# Mutating a nanobody against an rRNA dimethyltransferase

The target is the SSU rRNA (adenine(1518)-N(6)/adenine(1519)-N(6))-dimethyltransferase of Candidatus Karelsulcia muelleri.

Target sequence: MKYAKKLGQNFLIDNNIAKKIVNALYYKKNKKSLNVLEVGAGNGILTKYLLKSKLLLIELDTLYVNILRAKFPSLKERIINLDIIKFNPLHFNLTNFILLGNFPYSVSSQILFYLLKYKEFITECVGMFPKKVADRIVNKKKRKKNISVLTILIKTYFQTKYLFTVSNSVFSPQPKIKSSVIKITRKKNISINYIILKKIVKTAFSQRRKQIKNSLNKILFDNEFISNPIFNKRVEQLSIVDFTNISRKVIKFE

Starting nanobody, numbered sequentially: EVQLVESGGGVVQPGRSLRLSCAASGFTYDYYDDHWVRQAPGKGLEWIGNIDDGGTTIYNPSLKSLVTISRDDSTNTLYLQMNSLRAEDTAIYYCARDGEYTDSDGNAHIEDSWGKGTLVTVSS

In silico complex, binder last:
């Protein structure tokens, strides 16, 4: 079978939607010096509204890198032909920045992983995702089917907020599915280590039909803590606070 | 089969240095970070730091001046160098690898593996 790779090449064409997305970044009037990393800039419809910021563009597709350099010559080497997952912000001395972009299915999970990897440096993300992905991340209606390892990890370190849904008609070519714009903002003072939390969450989800006392039975907790009623719950019934409490109370793995 | 095996633990006098090793095998991840985590007697787990697949390190701020993480990619071996050891550095030391791969549909899959740990006892 011949490989057919679908690039997310549905380009936003509506300037009012582009302005609305960019304006979500400008909560306060004095944010003109924001460090902004735009991912998947495409033909630059968001880019043209970001030129007053300290802007860096990451674009995987060499064709669009060339188009962007022609359109925005003042950006020069700030337009980087690279896969976002390979971009190390420390190599550019980016220690406090905002992530922005249009994130099709092909990159959505990679962006969430990128947020987790560099959560100490990324203050917020404003992104356009497929509606199903955005609904899973925000999970405003708290549906059990939308609860996953990745979304729990994201929600531990970030607040998630639905902004608006975008009509298919504002893209060319029109996609079959709607998109939504969401805001993902870093929480303050989270001391829970990512790898410890990840182990707890993954272990619990591996046996999601079992009560936590059974699914985490190879992790040692002090006897008083295992009497906590949260151990009678299943993984989908736990809050973020429950997961962080469990993670702080680990005595030993295995 | 993925495997992480720590070594280099043992009894060491205060003020001395010690290097722990973690041999990794069987991994096929597209992207990964390697971590050191420790657990002192009667305490919870404490993250020491990590090193990504490109060699960039991030440390727990409280331990940053005391430790160095490195990796030899030719032997797939992770190291933790600890200097000026104190009694409070007595702990079980674990290595862990977290990683991801992207399937043909572009979805990331998150994985983690942990070693069984190696005991370091700082005692005169």
């Amino acid at each position: 079978m011949k490989y057919a790779k679908k690039l997310g090449q549905n380009f936003l064409i509506d300037n009012n939607i582009a302005k609305k997305i960019v304006n979500a970044l400008y909560y306060k009037k004095n944010k003109k010096s924001l460090n902004v990393l735009e991912v998947g800039a495409g033909n630059g419809i968001l880019t043209k509204y970001l030129l007053k910021s300290k802007l860096l563009l990451i674009e995987l597709d060499t064709l669009y890198v060339n188009i962007l350099r022609a359109k925005f010559p003042s950006l020069k080497e700030r337009i980087i032909n690279l896969d976002i997952i390979k971009f190390n912000p420390l190599h550019f001395n980016l220690t406090n920045f905002i992530l922005l972009g249009n994130f099709p299915y092909s990159v959505s999970s990679q962006i969430l992983f990128y947020l987790l990897k560099y959560k100490e440096f990324i203050t917020e993300c404003v992104g356009m995702f497929p509606k199903k992905v955005a609904d899973r991340i925000v999970n405003k209606k708290k549906r059990k089917k939308n609860i996953s390892v990745l979304t729990i990890l994201i929600k531990t370190y970030f607040q998630t907020k639905y902004l608006f849904t975008v009509s298919n008609s504002v893209f060319s070519p029109q996609p079959k599915i709607k998109s939504s714009v969401i805001k993902i903002t870093r929480k303050k003072n989270i001391s829970i280590n990512y790898i410890i939390l990840k182990k707890i969450v993954k272990t619990a989800f591996s046996q999601r039909r079992k009560q936590i006392k059974n699914s985490l039975n190879k992790i040692l907790f002090d006897n008083e803590f295992i009497s906590n009623p949260i151990f009678n719950k299943r993984v989908e019934q736990l809050s973020i606070v429950d997961f962080t409490n469990i993670s702080r109370k680990v005595i030993k793995f295995e | 089969e993925v495997q992480l095996v720590e070594s280099g633990g043992g009894v060491v006098q205060p003020g001395r240095s010690l290097r722990l090793s973690c041999a990794a095998s069987g991994f096929t991840y597209d992207y990964y970070d390697d971590h050191w985590v420790r657990q002192a007697p009667g305490k919870g787990l404490e993250w020491i730091g990590n090193i990504d697949d490109g060699g960039t390190t991030i440390y727990n701020p409280s331990l940053k001046s005391l430790v160095t993480i490195s990796r030899d990619d030719s032997t797939n071996t992770l190291y933790l160098q600890m200097n000026s050891l104190r009694a409070e550095d007595t702990a079980i030391y674990y290595c862990a690898r977290d990683g991801e791969y992207t399937d043909s549909d572009g979805n990331a899959h998150i994985e983690d593996s942990w070693g069984k740990g190696t005991l370091v006892t700082v005692s005169s």

All structures and binding outcomes here are computed predictions, not laboratory measurements.

## Trial 1: I58->K

Would the I58->K variant be preferred over the starting design? Yes, it is predicted to bind better. The starting nanobody has no reliable placement on the target, whereas the variant docks with K58, in CDR2, forming a salt bridge to target E120. That charge pair, impossible for isoleucine, probably helps anchor it. This variant becomes the baseline.

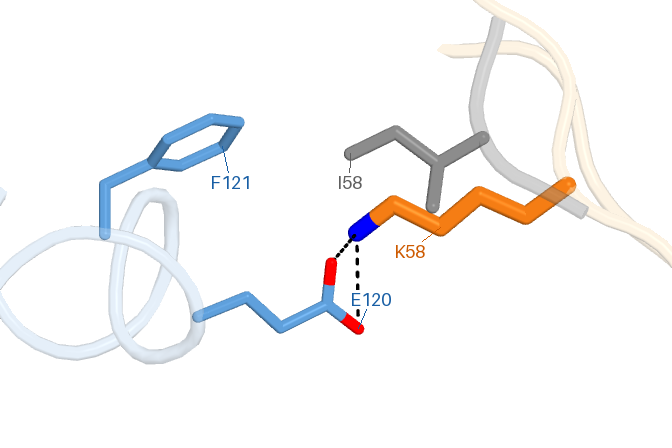
I58->K beside target E120 and F121, with the old side chain gray, the new one orange and target residues blue. In every panel, a dashed line is a polar contact in that particular model; the text follows the consensus of the predictions, so the two can differ.

## Trial 2: D30->Y, D53->S and A96->D

If we make D30->Y, D53->S and A96->D, do we lose affinity? Yes, predicted affinity falls sharply. In the baseline, D30 in CDR1 has no consistent partner, D53 in CDR2 pairs with target K117, and A96 in CDR3 grazes target I195. The variant has no convincing binding mode. Losing a salt bridge or putting a charge beside isoleucine could be responsible.

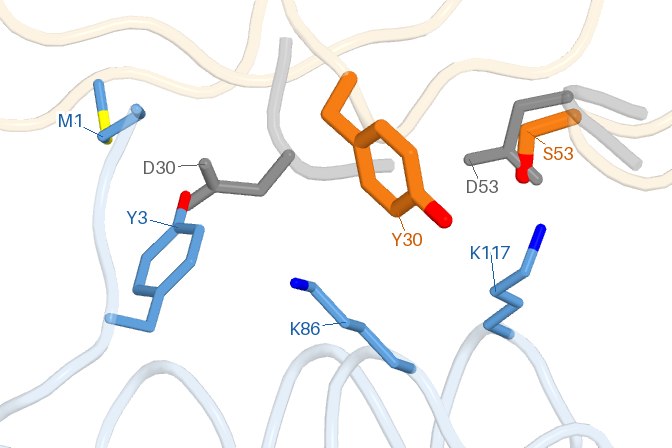
D30->Y and D53->S overlaid on the baseline pose, with target M1, Y3, K86 and K117.

## Trial 3: D112->T

Is D112->T positive, negative or null for affinity? Strongly negative, the prediction says. D112, in CDR3, forms salt bridges with target K199 and K202. Neutral threonine cannot replace them, which may be why the variant fails to dock reliably.

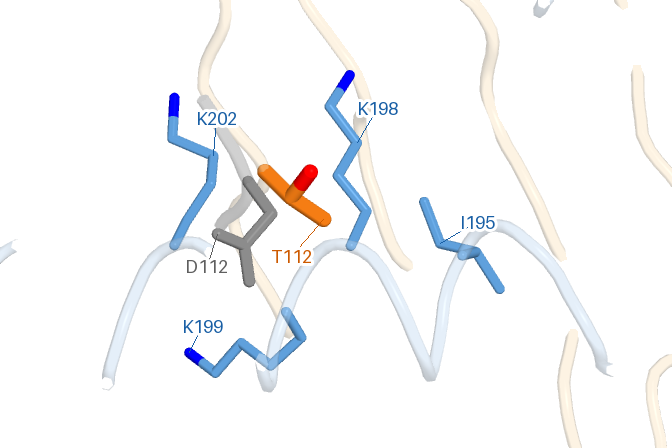
D112->T with target I195, K198, K199 and K202.

## Trial 4: A108->S

Is A108->S harmful or helpful to the complex? Neither; it is modelled as roughly neutral. A108, in CDR3, rests against target F113, while the more polar serine only brushes target S109. The baseline keeps alanine.

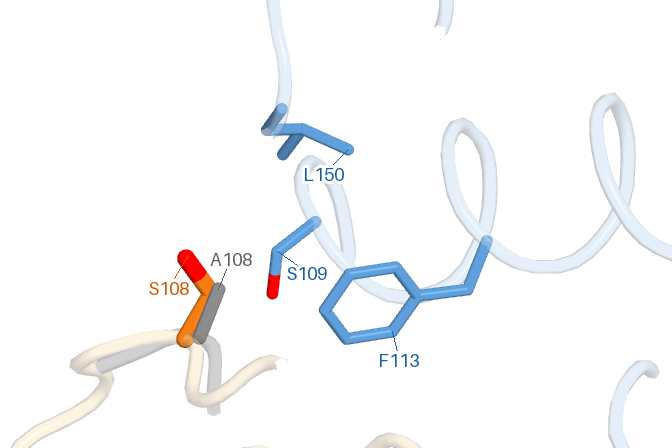
A108->S with target S109, F113 and L150.

## Trial 5: D98->T

Is the D98->T variant better, worse or tied? Far worse in predicted binding. D98, in CDR3, lies against target I195 and K198, and with threonine no clear pose emerges. A negative charge probably suits the neighboring lysine better than a neutral, branched side chain does.

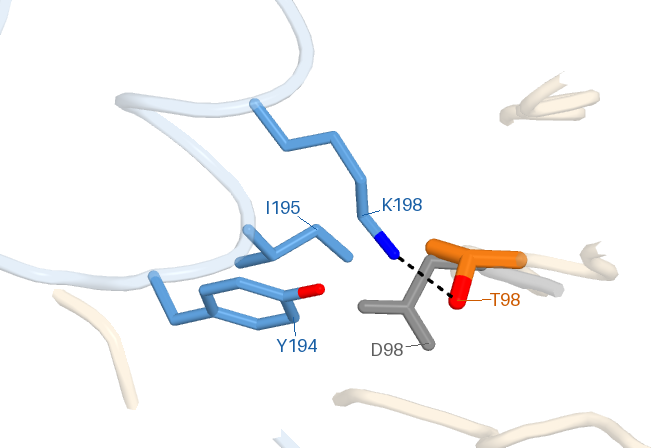
D98->T with target Y194, I195 and K198.

## Trial 6: Y31->Q, D98->M and T102->S

Would a variant with Y31->Q, D98->M and T102->S be preferred? No, the baseline is expected to bind far better. Its Y31, in CDR1, sits against target I85, F113 and K117. In CDR3, D98 meets target I195 and K198, and T102 hydrogen-bonds to target S109. The variant cannot be placed with confidence, perhaps because it gives up both an aromatic ring and a charge.

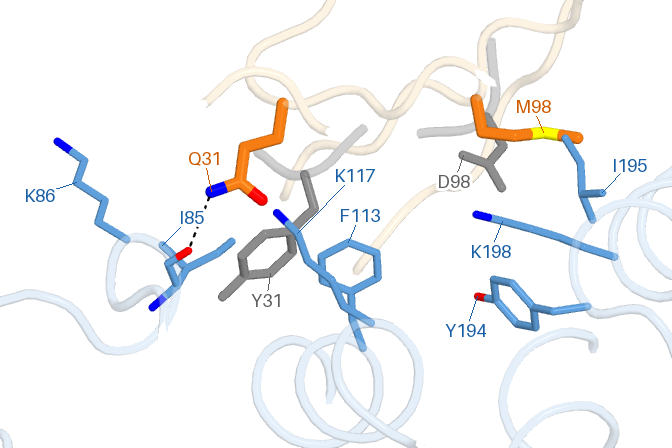
Y31->Q and D98->M with target I85, K86, F113, K117, Y194, I195 and K198.

## Trial 7: Y31->F

Does Y31->F cost us affinity? No, predicted affinity rises substantially. Phenylalanine keeps the contacts with target I85, F113 and K117 and adds target Y114. This largely hydrophobic patch seems to prefer a ring without a hydroxyl, which is costly to bury unpaired. Although framework Q39 loses a hydrogen bond to the backbone of target I251, F31 joins K58 in the baseline.

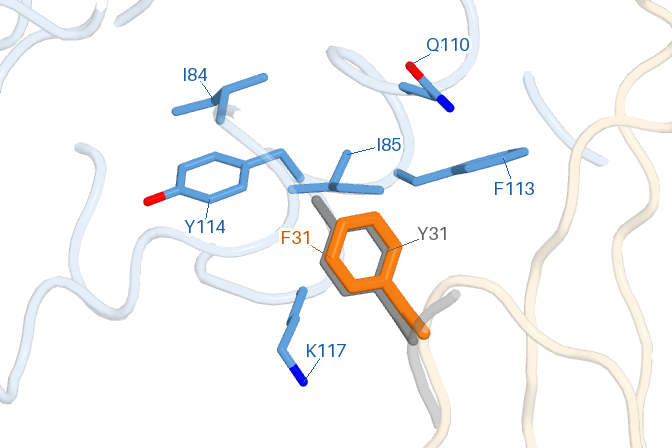
Y31->F with target I84, I85, Q110, F113, Y114 and K117.

## Trial 8: E100->M, Y101->F and D112->F

How do E100->M, Y101->F and D112->F, all in CDR3, rate for predicted affinity? Negative, most likely. E100 touches target F113, hydrogen-bonds to target Y194 and pairs with target K198, while methionine only leans on target Q110. Position 101 loses its faint contact with target F113. F112 spreads over target I195, K198, K199 and K202, but cannot keep aspartate's salt bridge to K202.

Elsewhere, contacts come and go, and binder D52 loses its salt bridge to target K117. The added packing apparently cannot repay the lost charge pairs.

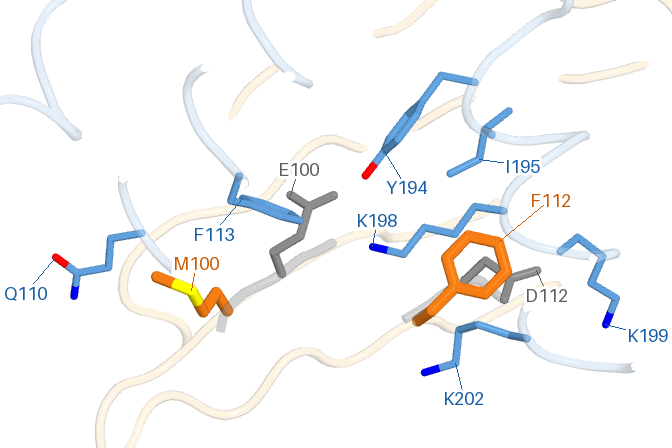
D112->F and E100->M with target Q110, F113, Y194, I195, K198, K199 and K202.

## Trial 9: D112->T

With F31 in place, does D112->T harm or help? It is predicted to do serious harm. Aspartate lies against target K199 and pairs with target K202, and the threonine variant again finds no dependable pose. The charge still seems to matter in this setting.

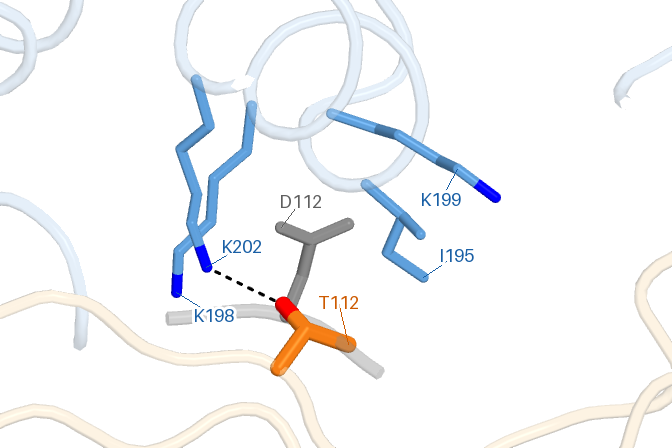
D112->T near target I195, K198, K199 and K202.

## Trial 10: A108->S

Is A108->S better, worse or a tie on the F31 baseline? Far worse, as computed. Both side chains rest on target F113, and binder Q39 even regains its hydrogen bond to target I251, so the contacts do not explain the drop. A mutation that is neutral in one background need not be in another.

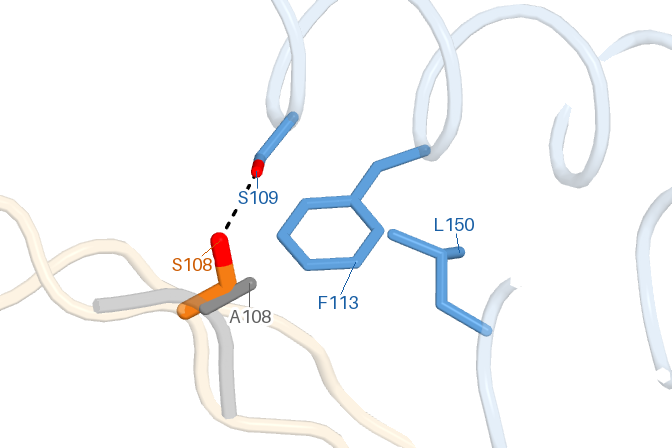
A108->S near target S109, F113 and L150.

## Trial 11: Y29->F

Would Y29->F be favored for engaging the target? No, the baseline is predicted to bind much better. Neither ring at this CDR1 position makes lasting contact. Binder D30 gains a hydrogen bond to target Q110, and binder D98 loses touch with target Y194. The effect may be indirect, through loop shape.

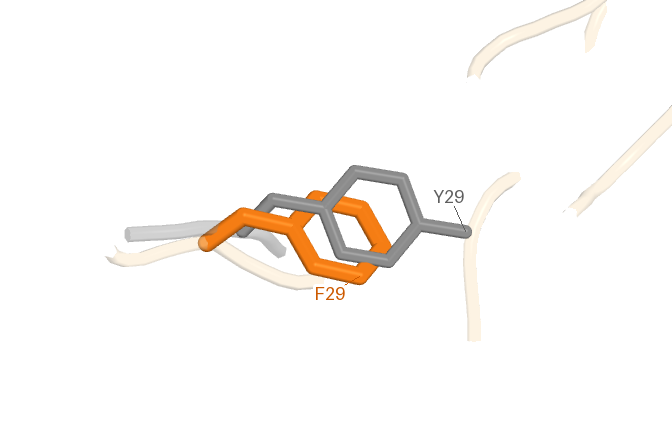
Y29->F, with no target residue close enough to draw.

## Trial 12: Y29->F, A108->S and D112->T

If we combine Y29->F, A108->S and D112->T, do we lose affinity? Yes, modelled affinity drops steeply. Y29 has no steady partner, but A108 meets target F113 and D112 pairs with target K202. The variant has no settled pose. Each mutation is damaging alone on this baseline, and combining them rescues nothing.

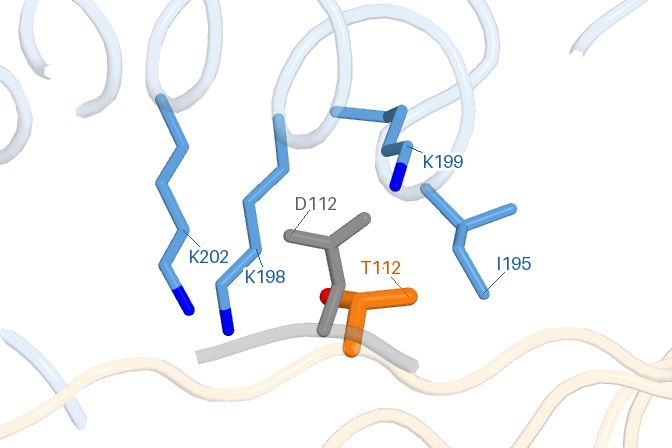
D112->T beside target I195, K198, K199 and K202.

## Trial 13: F31->Y, E111->Q and D112->W

Are F31->Y, E111->Q and D112->W together positive, negative or null? Very negative for predicted affinity. They return the hydroxyl to position 31 and remove two CDR3 acids that pair with target K202, one of which, E111, also makes a backbone hydrogen bond with target K198. No trustworthy pose remains, and any of the three could contribute.

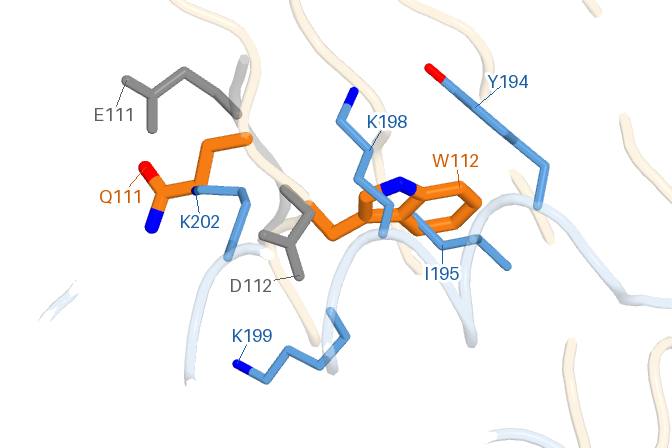
D112->W and E111->Q overlaid on the baseline pose, with target Y194, I195, K198, K199 and K202.

## Trial 14: E100->G, A108->S and D112->T

Is combining E100->G, A108->S and D112->T harmful or helpful? Helpful, by a large predicted margin. The pose shifts, and glycine gives up E100's contacts with target F113, Y194 and K198. S108 trades packing against target F113 for hydrogen bonds to target Q110 and the backbone of target S106. T112 hydrogen-bonds to target K198 in place of the contacts with target K199 and K202. Binder D33 now lies against target K117, while binder F31 and D53 lose their contacts with it.

Glycine's flexibility may let CDR3 settle where both new hydroxyls find partners, though E100->G is never tested alone. All three mutations are kept.

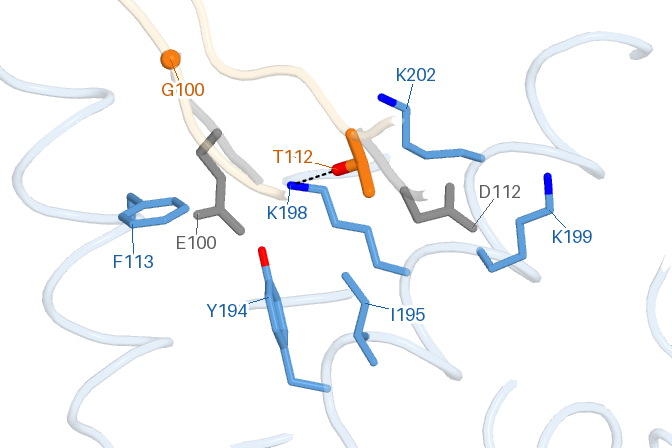
D112->T and E100->G with target F113, Y194, I195, K198, K199 and K202.

## What this target wants

The best design carries Y31->F, I58->K, E100->G, A108->S and D112->T, and is predicted to bind far better than the start.

Its sequence: EVQLVESGGGVVQPGRSLRLSCAASGFTYDFYDDHWVRQAPGKGLEWIGNIDDGGTTKYNPSLKSLVTISRDDSTNTLYLQMNSLRAEDTAIYYCARDGGYTDSDGNSHIETSWGKGTLVTVSS

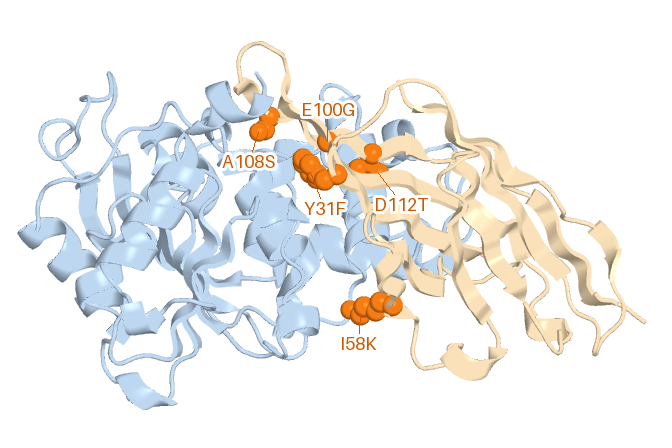
The final complex, with the target pale blue, the binder pale orange and side chains that differ from the start as orange spheres.

The predictions favor a hydroxyl-free aromatic ring at binder position 31, against target I85 and F113. They also favor complementary charges: lysine at 58 for target E120, and aspartates at 33 and 52 for target K117, at 53 for target K86 and at 98 for target K198. The binder's framework residues V37, L45 and W114 add hydrophobic packing around target I195, I196 and F253, though no trial varies them.

Small hydroxyl side chains at 108 and 112 are favored only in combination with glycine at 100. Outside that combination, the predictions argue against removing the acid at 112, even for a large aromatic. They also discourage replacing binder D98, or swapping Y29 for phenylalanine despite its lack of steady contact.